Biochemist: How can a small binder cover greasy helix surfaces while also satisfying the charged side chains and exposed backbone around them? That is the problem at this site on a bacterial Apea-like HEPN domain-containing protein.

The target sequence is: MEQVAKCKSLVAIFRDDKKMLDGPHAVGFDIEKDKAFHIDVEQCGIRKISITSDVDVSVFDLYALFSRIERLLMLFDGAFISLSEIQLSKSDTVDEKILHSCEEHFMKGRLSYFMSADFCNYSIEKMLGFDSIITADLYCKWENLLDELDVVHQMYLYSLSNSGMTVDIKCAFLIELAEPLVEIVKKHTNFYASLTPGARGTSLKNCLDALITKYGVDIFERELSNDYEKFLSALVNSRVRIMHIKREQKGVYFNGAESVLYALKMSLLYRRIMFEVLGIDEVNYRDNLKKCVSRLDKWNDTLDNFLIKLSK

The starting three-helix minibinder is: DDDDDVDFLIFYLQQYLQNEMFGKSPEEREEILEKVFKTLSKKLSKEDYDRVVKSLREFVDKHINR

Co-folded model of the target and the binder:
Amino acid sequence: MEQVAKCKSLVAIFRDDKKMLDGPHAVGFDIEKDKAFHIDVEQCGIRKISITSDVDVSVFDLYALFSRIERLLMLFDGAFISLSEIQLSKSDTVDEKILHSCEEHFMKGRLSYFMSADFCNYSIEKMLGFDSIITADLYCKWENLLDELDVVHQMYLYSLSNSGMTVDIKCAFLIELAEPLVEIVKKHTNFYASLTPGARGTSLKNCLDALITKYGVDIFERELSNDYEKFLSALVNSRVRIMHIKREQKGVYFNGAESVLYALKMSLLYRRIMFEVLGIDEVNYRDNLKKCVSRLDKWNDTLDNFLIKLSK
Amino acid sequence: DDDDDVDFLIFYLQQYLQNEMFGKSPEEREEILEKVFKTLSKKLSKEDYDRVVKSLREFVDKHINR
């Protein structure tokens, strides 16, 4: 076995000029796995995440903890925030050149899904502040949930990025997540919405219906009130259109502006479900969620007129 | 508050433009922008319109026409 580089701490520094990093906010907590770690998150104009151990630990263990904390904060923020720097502490046993190489490696690996801050959501999509919500117990729930989510959460993160994907593709990915999300929700909540599994399992349409009617009422109020069956059909057809591009499309599917609207609303639904599974009380985010939806619906009305004119 | 609404509109339109302009020629992209700006001029105050137009032109130049 080659010796893994070790040190006692990792510090990650985030800078952003788009009002995402307000403050002051701070939280600190301890976790224990094979070894004890202390985690601090501080924010006031910049964000700093610090992970510290009393003993030398693998730099990969430090990075994994950082990555899980960052992903939790992304759920609260609803956006990517540009990482400026990763700093590994000096070590008596590891050459500083090796530690700097690890820092560069970690920074390089992240860039594959953090392409540009220009696509970062504005602060208005922030649903939760971290400093009264994150605890050791919440982190442990999140770590377990993230392991169960696996690729599902990665597809969500990819939908937030400016990875070169068009919004209609991002929308289709978010719609596709409904099937695995039902399975996650069934494991972690008292989920009893009526699902009609076929011989091969529950249809995408039924999964979407169950998730929207259970967790999405405040998000999809307009769609639930106005020809909901047509809306559900459009969700399913919009995924089919993207995933089966050579097929002749039948029925109603989303245009470009609708793809933007529903990528954003499906992203809100995903986050709402994650908060429910994590046991975060709705009172903490309900008002912010309603603000987000109200603004989406307001600008959708503007874009609807807009698309009519562009089609001609 | 009003500034936040305009910032959100800019963000929303950035997503829309990236989607609609993918694979389009520079001439087609300019036509799309002209239609967007004409519609926005009917919906926004002069101040908000000027701010949105400036931001979207910068976005298109930097991230779409690159």

Structural biologist: Every structure and effect we discuss is computed, and none comes from a binding measurement. The binder has 66 residues, so higher numbers always belong to the target; lower ones are the binder's unless I say otherwise.

Biochemist: What does N19→Q, in helix 1, do?

Structural biologist: It is predicted to stabilize the complex and gives us the working design. Both amides hydrogen-bond to the backbone of V167 and D168. Glutamine, one methylene longer, adds another hydrogen bond to D168 and rests against D168 and G256. Its reach probably improves the fit while preserving the backbone bonds.

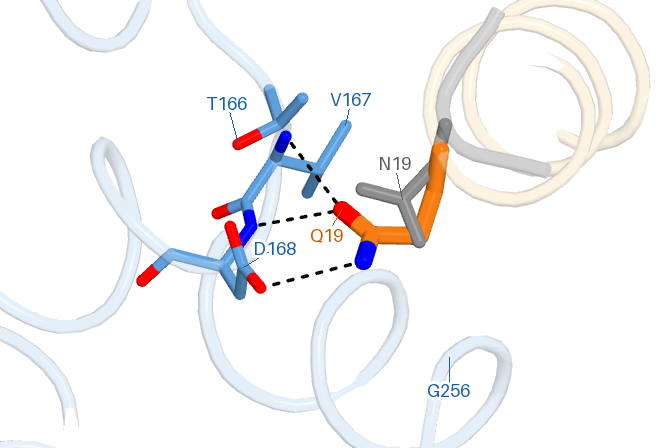
N19→Q, with the old side chain gray, the new one orange, and target residues including V167, D168 and G256 blue. Each close-up shows one of several predicted models, with close polar atoms joined by dashes; some don't hold up in repeat predictions, and the text doesn't count them.

Biochemist: And D4→E + Y16→F + H63→Y?

Structural biologist: Predicted binding is stronger, and all three are kept. In helix 1, E4 forms a salt bridge with R295, which aspartate only grazes, and F16 adds A257 and L310 to the existing L307 contact. In helix 3, Y63 replaces a scarcely engaged histidine and bonds to the backbone of D118 and F119. The credit cannot be divided among them.

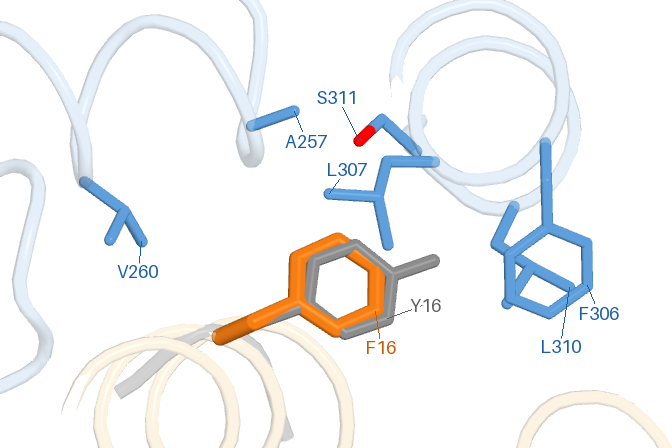
Y16→F with target residues A257, L307 and L310.

Biochemist: What about D7→V + F8→H + Y63→Q?

Structural biologist: The calculation strongly disfavors it. In helix 1, valine loses D7's salt bridge to the target's K19, while H8 bonds to E125 but puts a polar ring against I124 and L296. Q63 gives up tyrosine's backbone bonds. Any of these could contribute.

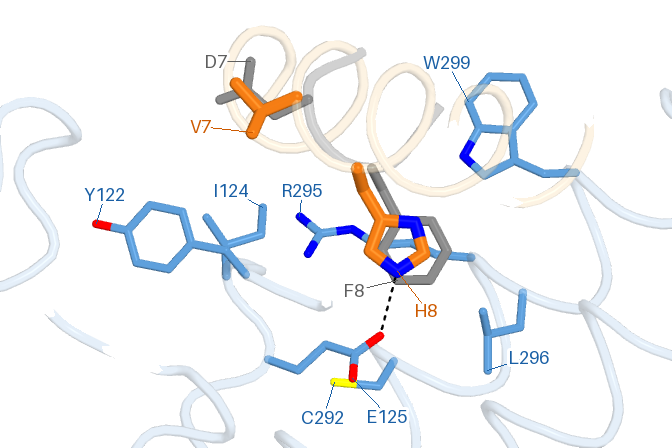
D7→V + F8→H with target residues I124, E125, R295 and L296.

Biochemist: How does D5→N + D7→E + Q19→E fare?

Structural biologist: Predicted binding is far weaker, and the binder cannot be placed reliably. Neutralizing D5, in helix 1, would remove its salt bridges to R295 and K298, and E19 would bring a negative charge toward D168, but that is inference from the old contacts.

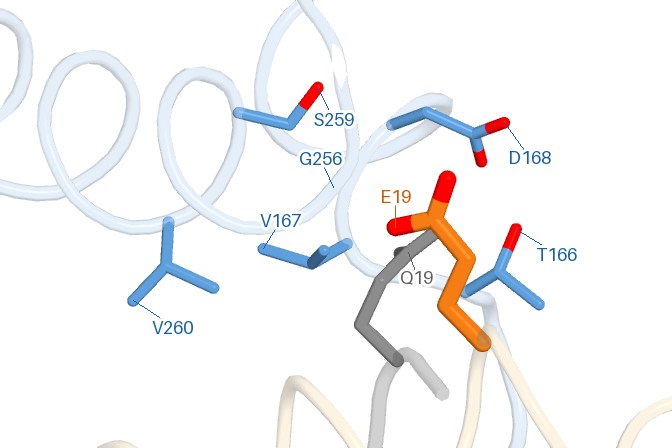
Q19→E with target residues V167, D168 and G256.

Biochemist: And F8→M + F11→K + F59→Y?

Structural biologist: This variant is strongly favored by the calculation and becomes the working design. Flexible M8 keeps phenylalanine's contacts with I124, R295 and L296 and adds W299. One turn along, K11 makes a salt bridge with E125, where F11 offers that acid only a nonpolar ring. In helix 3, Y59 stays against F119 and gains a hydrogen bond to N162. Each looks useful, though none is tested alone.

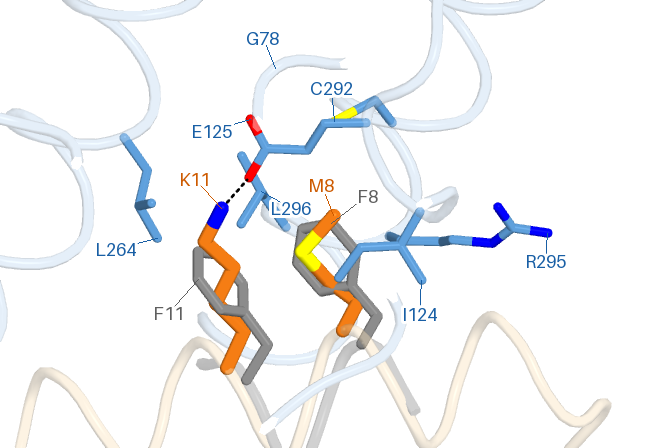
F8→M + F11→K with target residues I124, E125, R295 and L296.

Biochemist: What happens with Q18→N + Q19→N + Y63→H?

Structural biologist: It is predicted to destabilize the complex greatly. The shorter amides in helix 1 reach less: N18 loses the bond to M165's backbone, and N19 keeps its hydrogen bonds but no longer nestles against D168 and G256. H63 loses the D118 hydrogen bond and contact with F119 and N162.

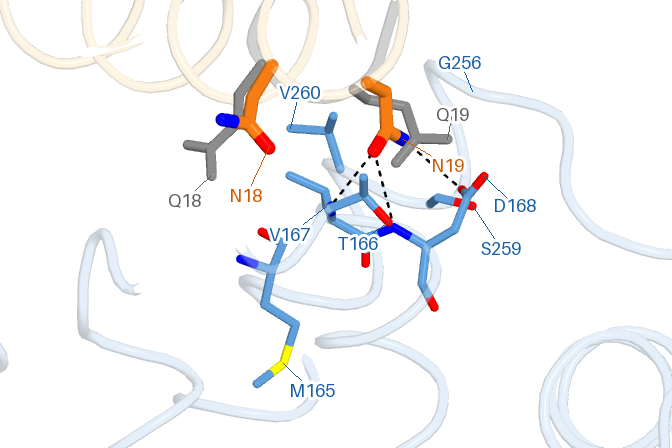
Q18→N + Q19→N with target residues M165, V167, D168 and G256.

Biochemist: And D1→V + D2→N + E20→D?

Structural biologist: Predicted binding is essentially unchanged, so the working design stays. The N-terminal loop loses salt bridges to K298 and R295, while D20, in helix 1, retains a hydrogen bond to S311. Those terminal charge pairs may be worth little, perhaps because chain ends tend to be mobile.

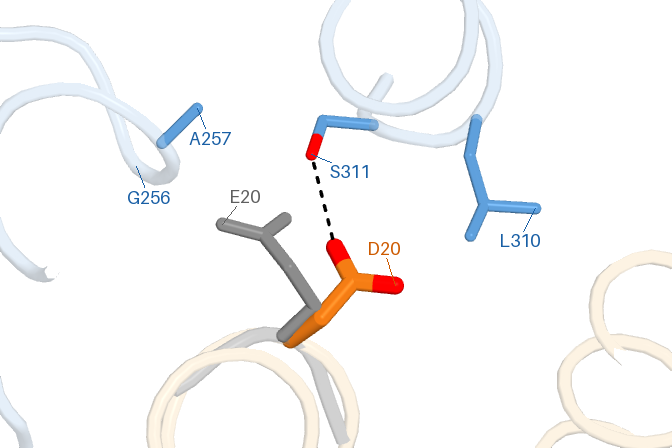
E20→D with target residues L310 and S311.

Biochemist: What of D7→E + L9→P + Y63→F?

Structural biologist: It is heavily disfavored by the calculation, with no trustworthy bound arrangement. L9 normally lies against W299, and proline, lacking a backbone NH, could disrupt helix 1. D7's bond to N121 and Y63's to D118 are also at risk.

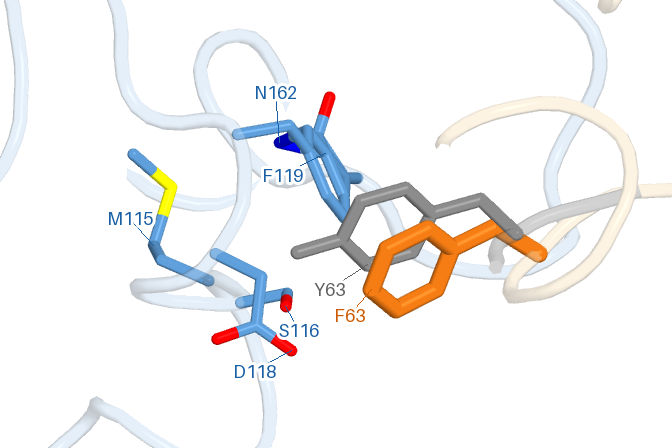
Y63→F with target residues D118, F119 and N162.

Biochemist: And D7→G + Q19→M + F22→N?

Structural biologist: Predicted binding is much weaker. M19 fits among T166, V167, D168, G256 and S259 but makes none of glutamine's hydrogen bonds. G7 loses the N121 bond and may loosen the helix. N22, in the following loop, still touches T166.

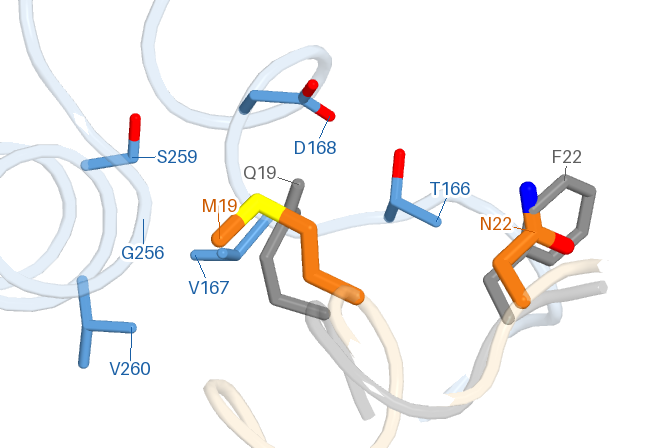
Q19→M + F22→N with target residues T166, V167, D168 and S259.

Biochemist: How about Y12→R + Q18→V + Y63→L?

Structural biologist: The calculation strongly disfavors it and yields no dependable placement. In the working design, Y12 projects from helix 1 among V260, L261 and L307 and bonds to N300. Burying a charge there would probably be costly, and the side chains of V18 and L63 cannot replace the bonds to M165 and D118.

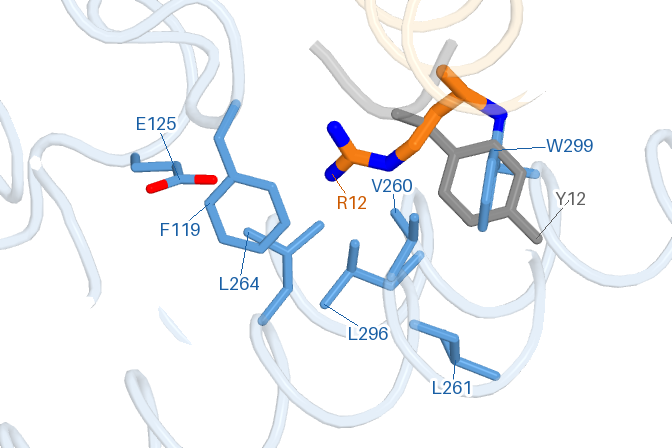
Y12→R with target residues V260, L261 and L264.

Biochemist: And M8→A + Q19→N + Y63→H?

Structural biologist: A large destabilization is predicted. Alanine no longer reaches I124, L296 or W299, presumably leaving a gap. N19 loses the V167 backbone bond and the G256 contact, and H63 bonds to N162 but leaves F119.

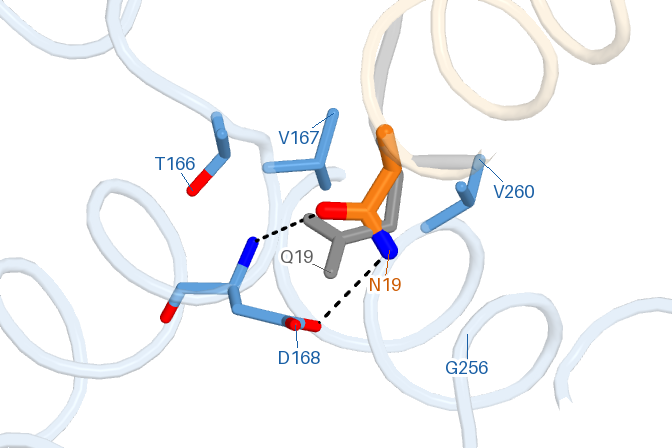
Q19→N with target residues V167, D168 and G256.

Biochemist: What does Y12→F + Q19→V + K43→N do?

Structural biologist: Predicted binding is far weaker, and the geometry is too uncertain to read new contacts. F12 lacks a hydroxyl to offer N300, and V19 has no amide for V167 and D168. Shortening K43, in helix 2, may also break its bond to T302's backbone.

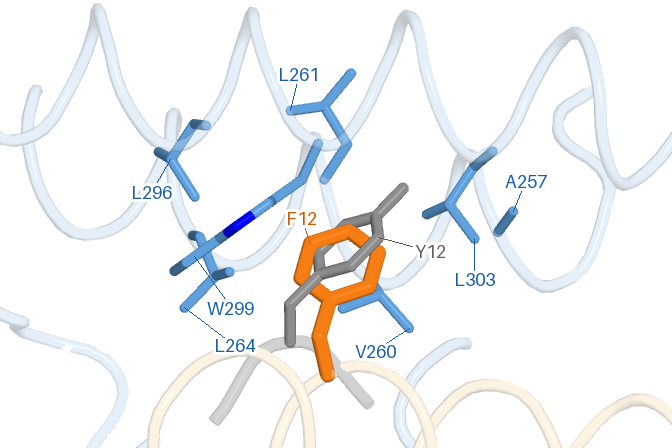
Y12→F with target residues V260, L261 and L264.

Biochemist: And E4→N + Q19→R + K43→F?

Structural biologist: This variant is disfavored by the calculation. R19 gains a salt bridge to D168 but loses the backbone bonds and approaches positively charged R241. N4 gives up the R295 salt bridge, and F43 touches T302 and L303 without lysine's hydrogen bond.

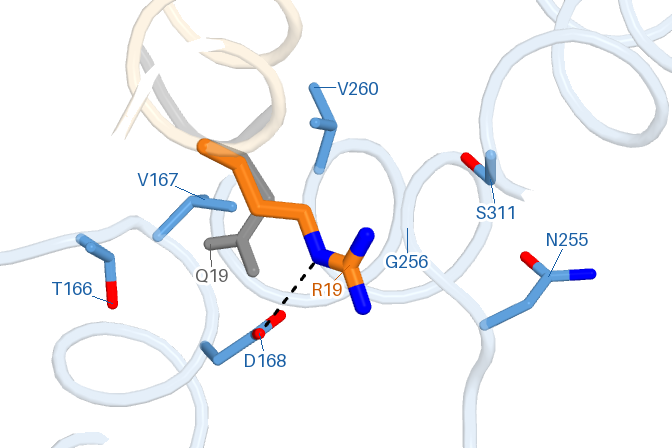
Q19→R with target residues V167, D168 and G256.

Biochemist: What about E20→Y alone?

Structural biologist: Predicted binding is weaker. Tyrosine trades the S311 hydrogen bond for one to L310's backbone and lies against both residues, while Q19 slips away from G256. These contacts do not clearly explain the loss.

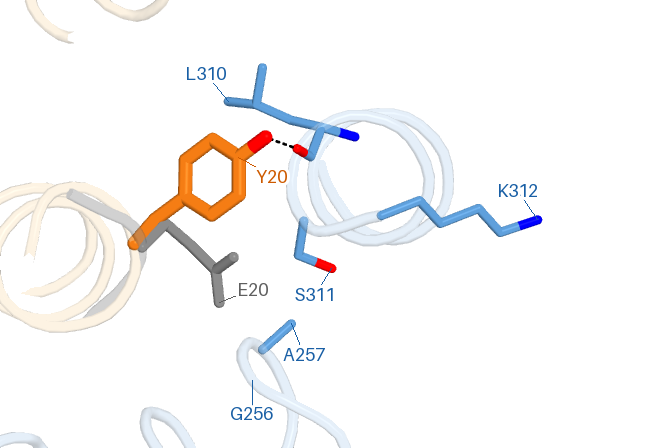
E20→Y with target residues G256, L310 and S311.

Biochemist: And E4→K + M8→V + E20→M?

Structural biologist: It is predicted to destabilize the complex substantially. Position 4 switches its salt bridge from R295 to E125, and M20 loses the S311 hydrogen bond. V8 keeps methionine's neighbors, though a short, branched side chain may suit the space and the helix less well.

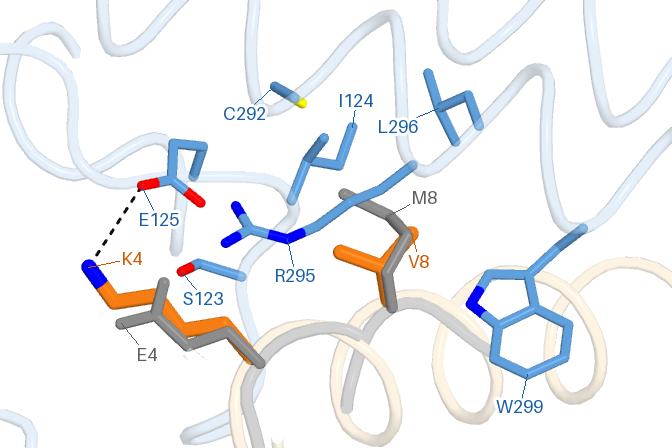
E4→K + M8→V with target residues I124, E125, R295 and W299.

Biochemist: What does V36→A, in helix 2, do?

Structural biologist: Predicted binding is much weaker. Alanine still touches F306, but K35 loses contact with that ring and Q19 with G256. Valine's bulk may support the surrounding packing, although the contacts only partly explain so large an effect.

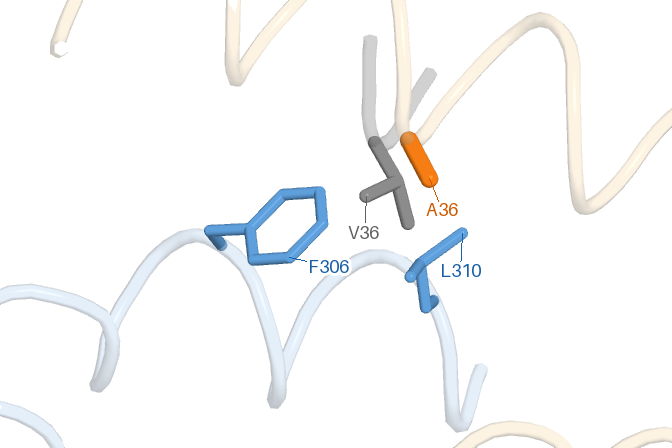
V36→A with target residues F306 and L310.

Biochemist: Which design comes out best overall?

Structural biologist: The one carrying D4→E + F8→M + F11→K + Y16→F + N19→Q + F59→Y + H63→Y. Its predicted binding is far stronger than the starting design's, and its interface is modelled with confidence.

Its sequence is: DDDEDVDMLIKYLQQFLQQEMFGKSPEEREEILEKVFKTLSKKLSKEDYDRVVKSLREYVDKYINR

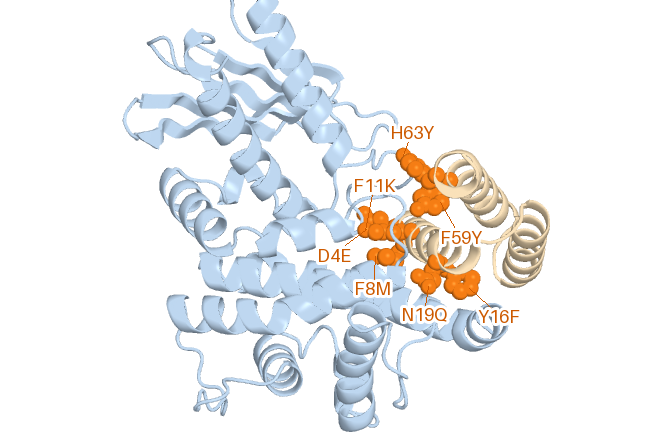
The final complex, with the target pale blue, the binder pale orange, and side chains that differ from the start as orange spheres.

Biochemist: So what does this target want from a binder?

Structural biologist: The predictions favor a helix that lays M8, L9, Y12 and F16 along the hydrophobic surface, with acids at 4 and 5 near R295 and K298, D7 beside N121, and lysine at 11 facing E125. They also favor Q18 at M165's backbone and tyrosines at 59 and 63, which cover F119 while hydrogen-bonding nearby. These preferences come from grouped changes, so each is tentative.

Single changes speak more clearly, favoring glutamine at 19 for backbone bonding combined with reach, valine over alanine at 36 against F306, and glutamate over tyrosine at 20. The predictions argue against shrinking the hydrophobic anchors, burying charge among them, putting proline or glycine in helix 1, or trading well-placed hydrogen bonds for nonpolar contact alone.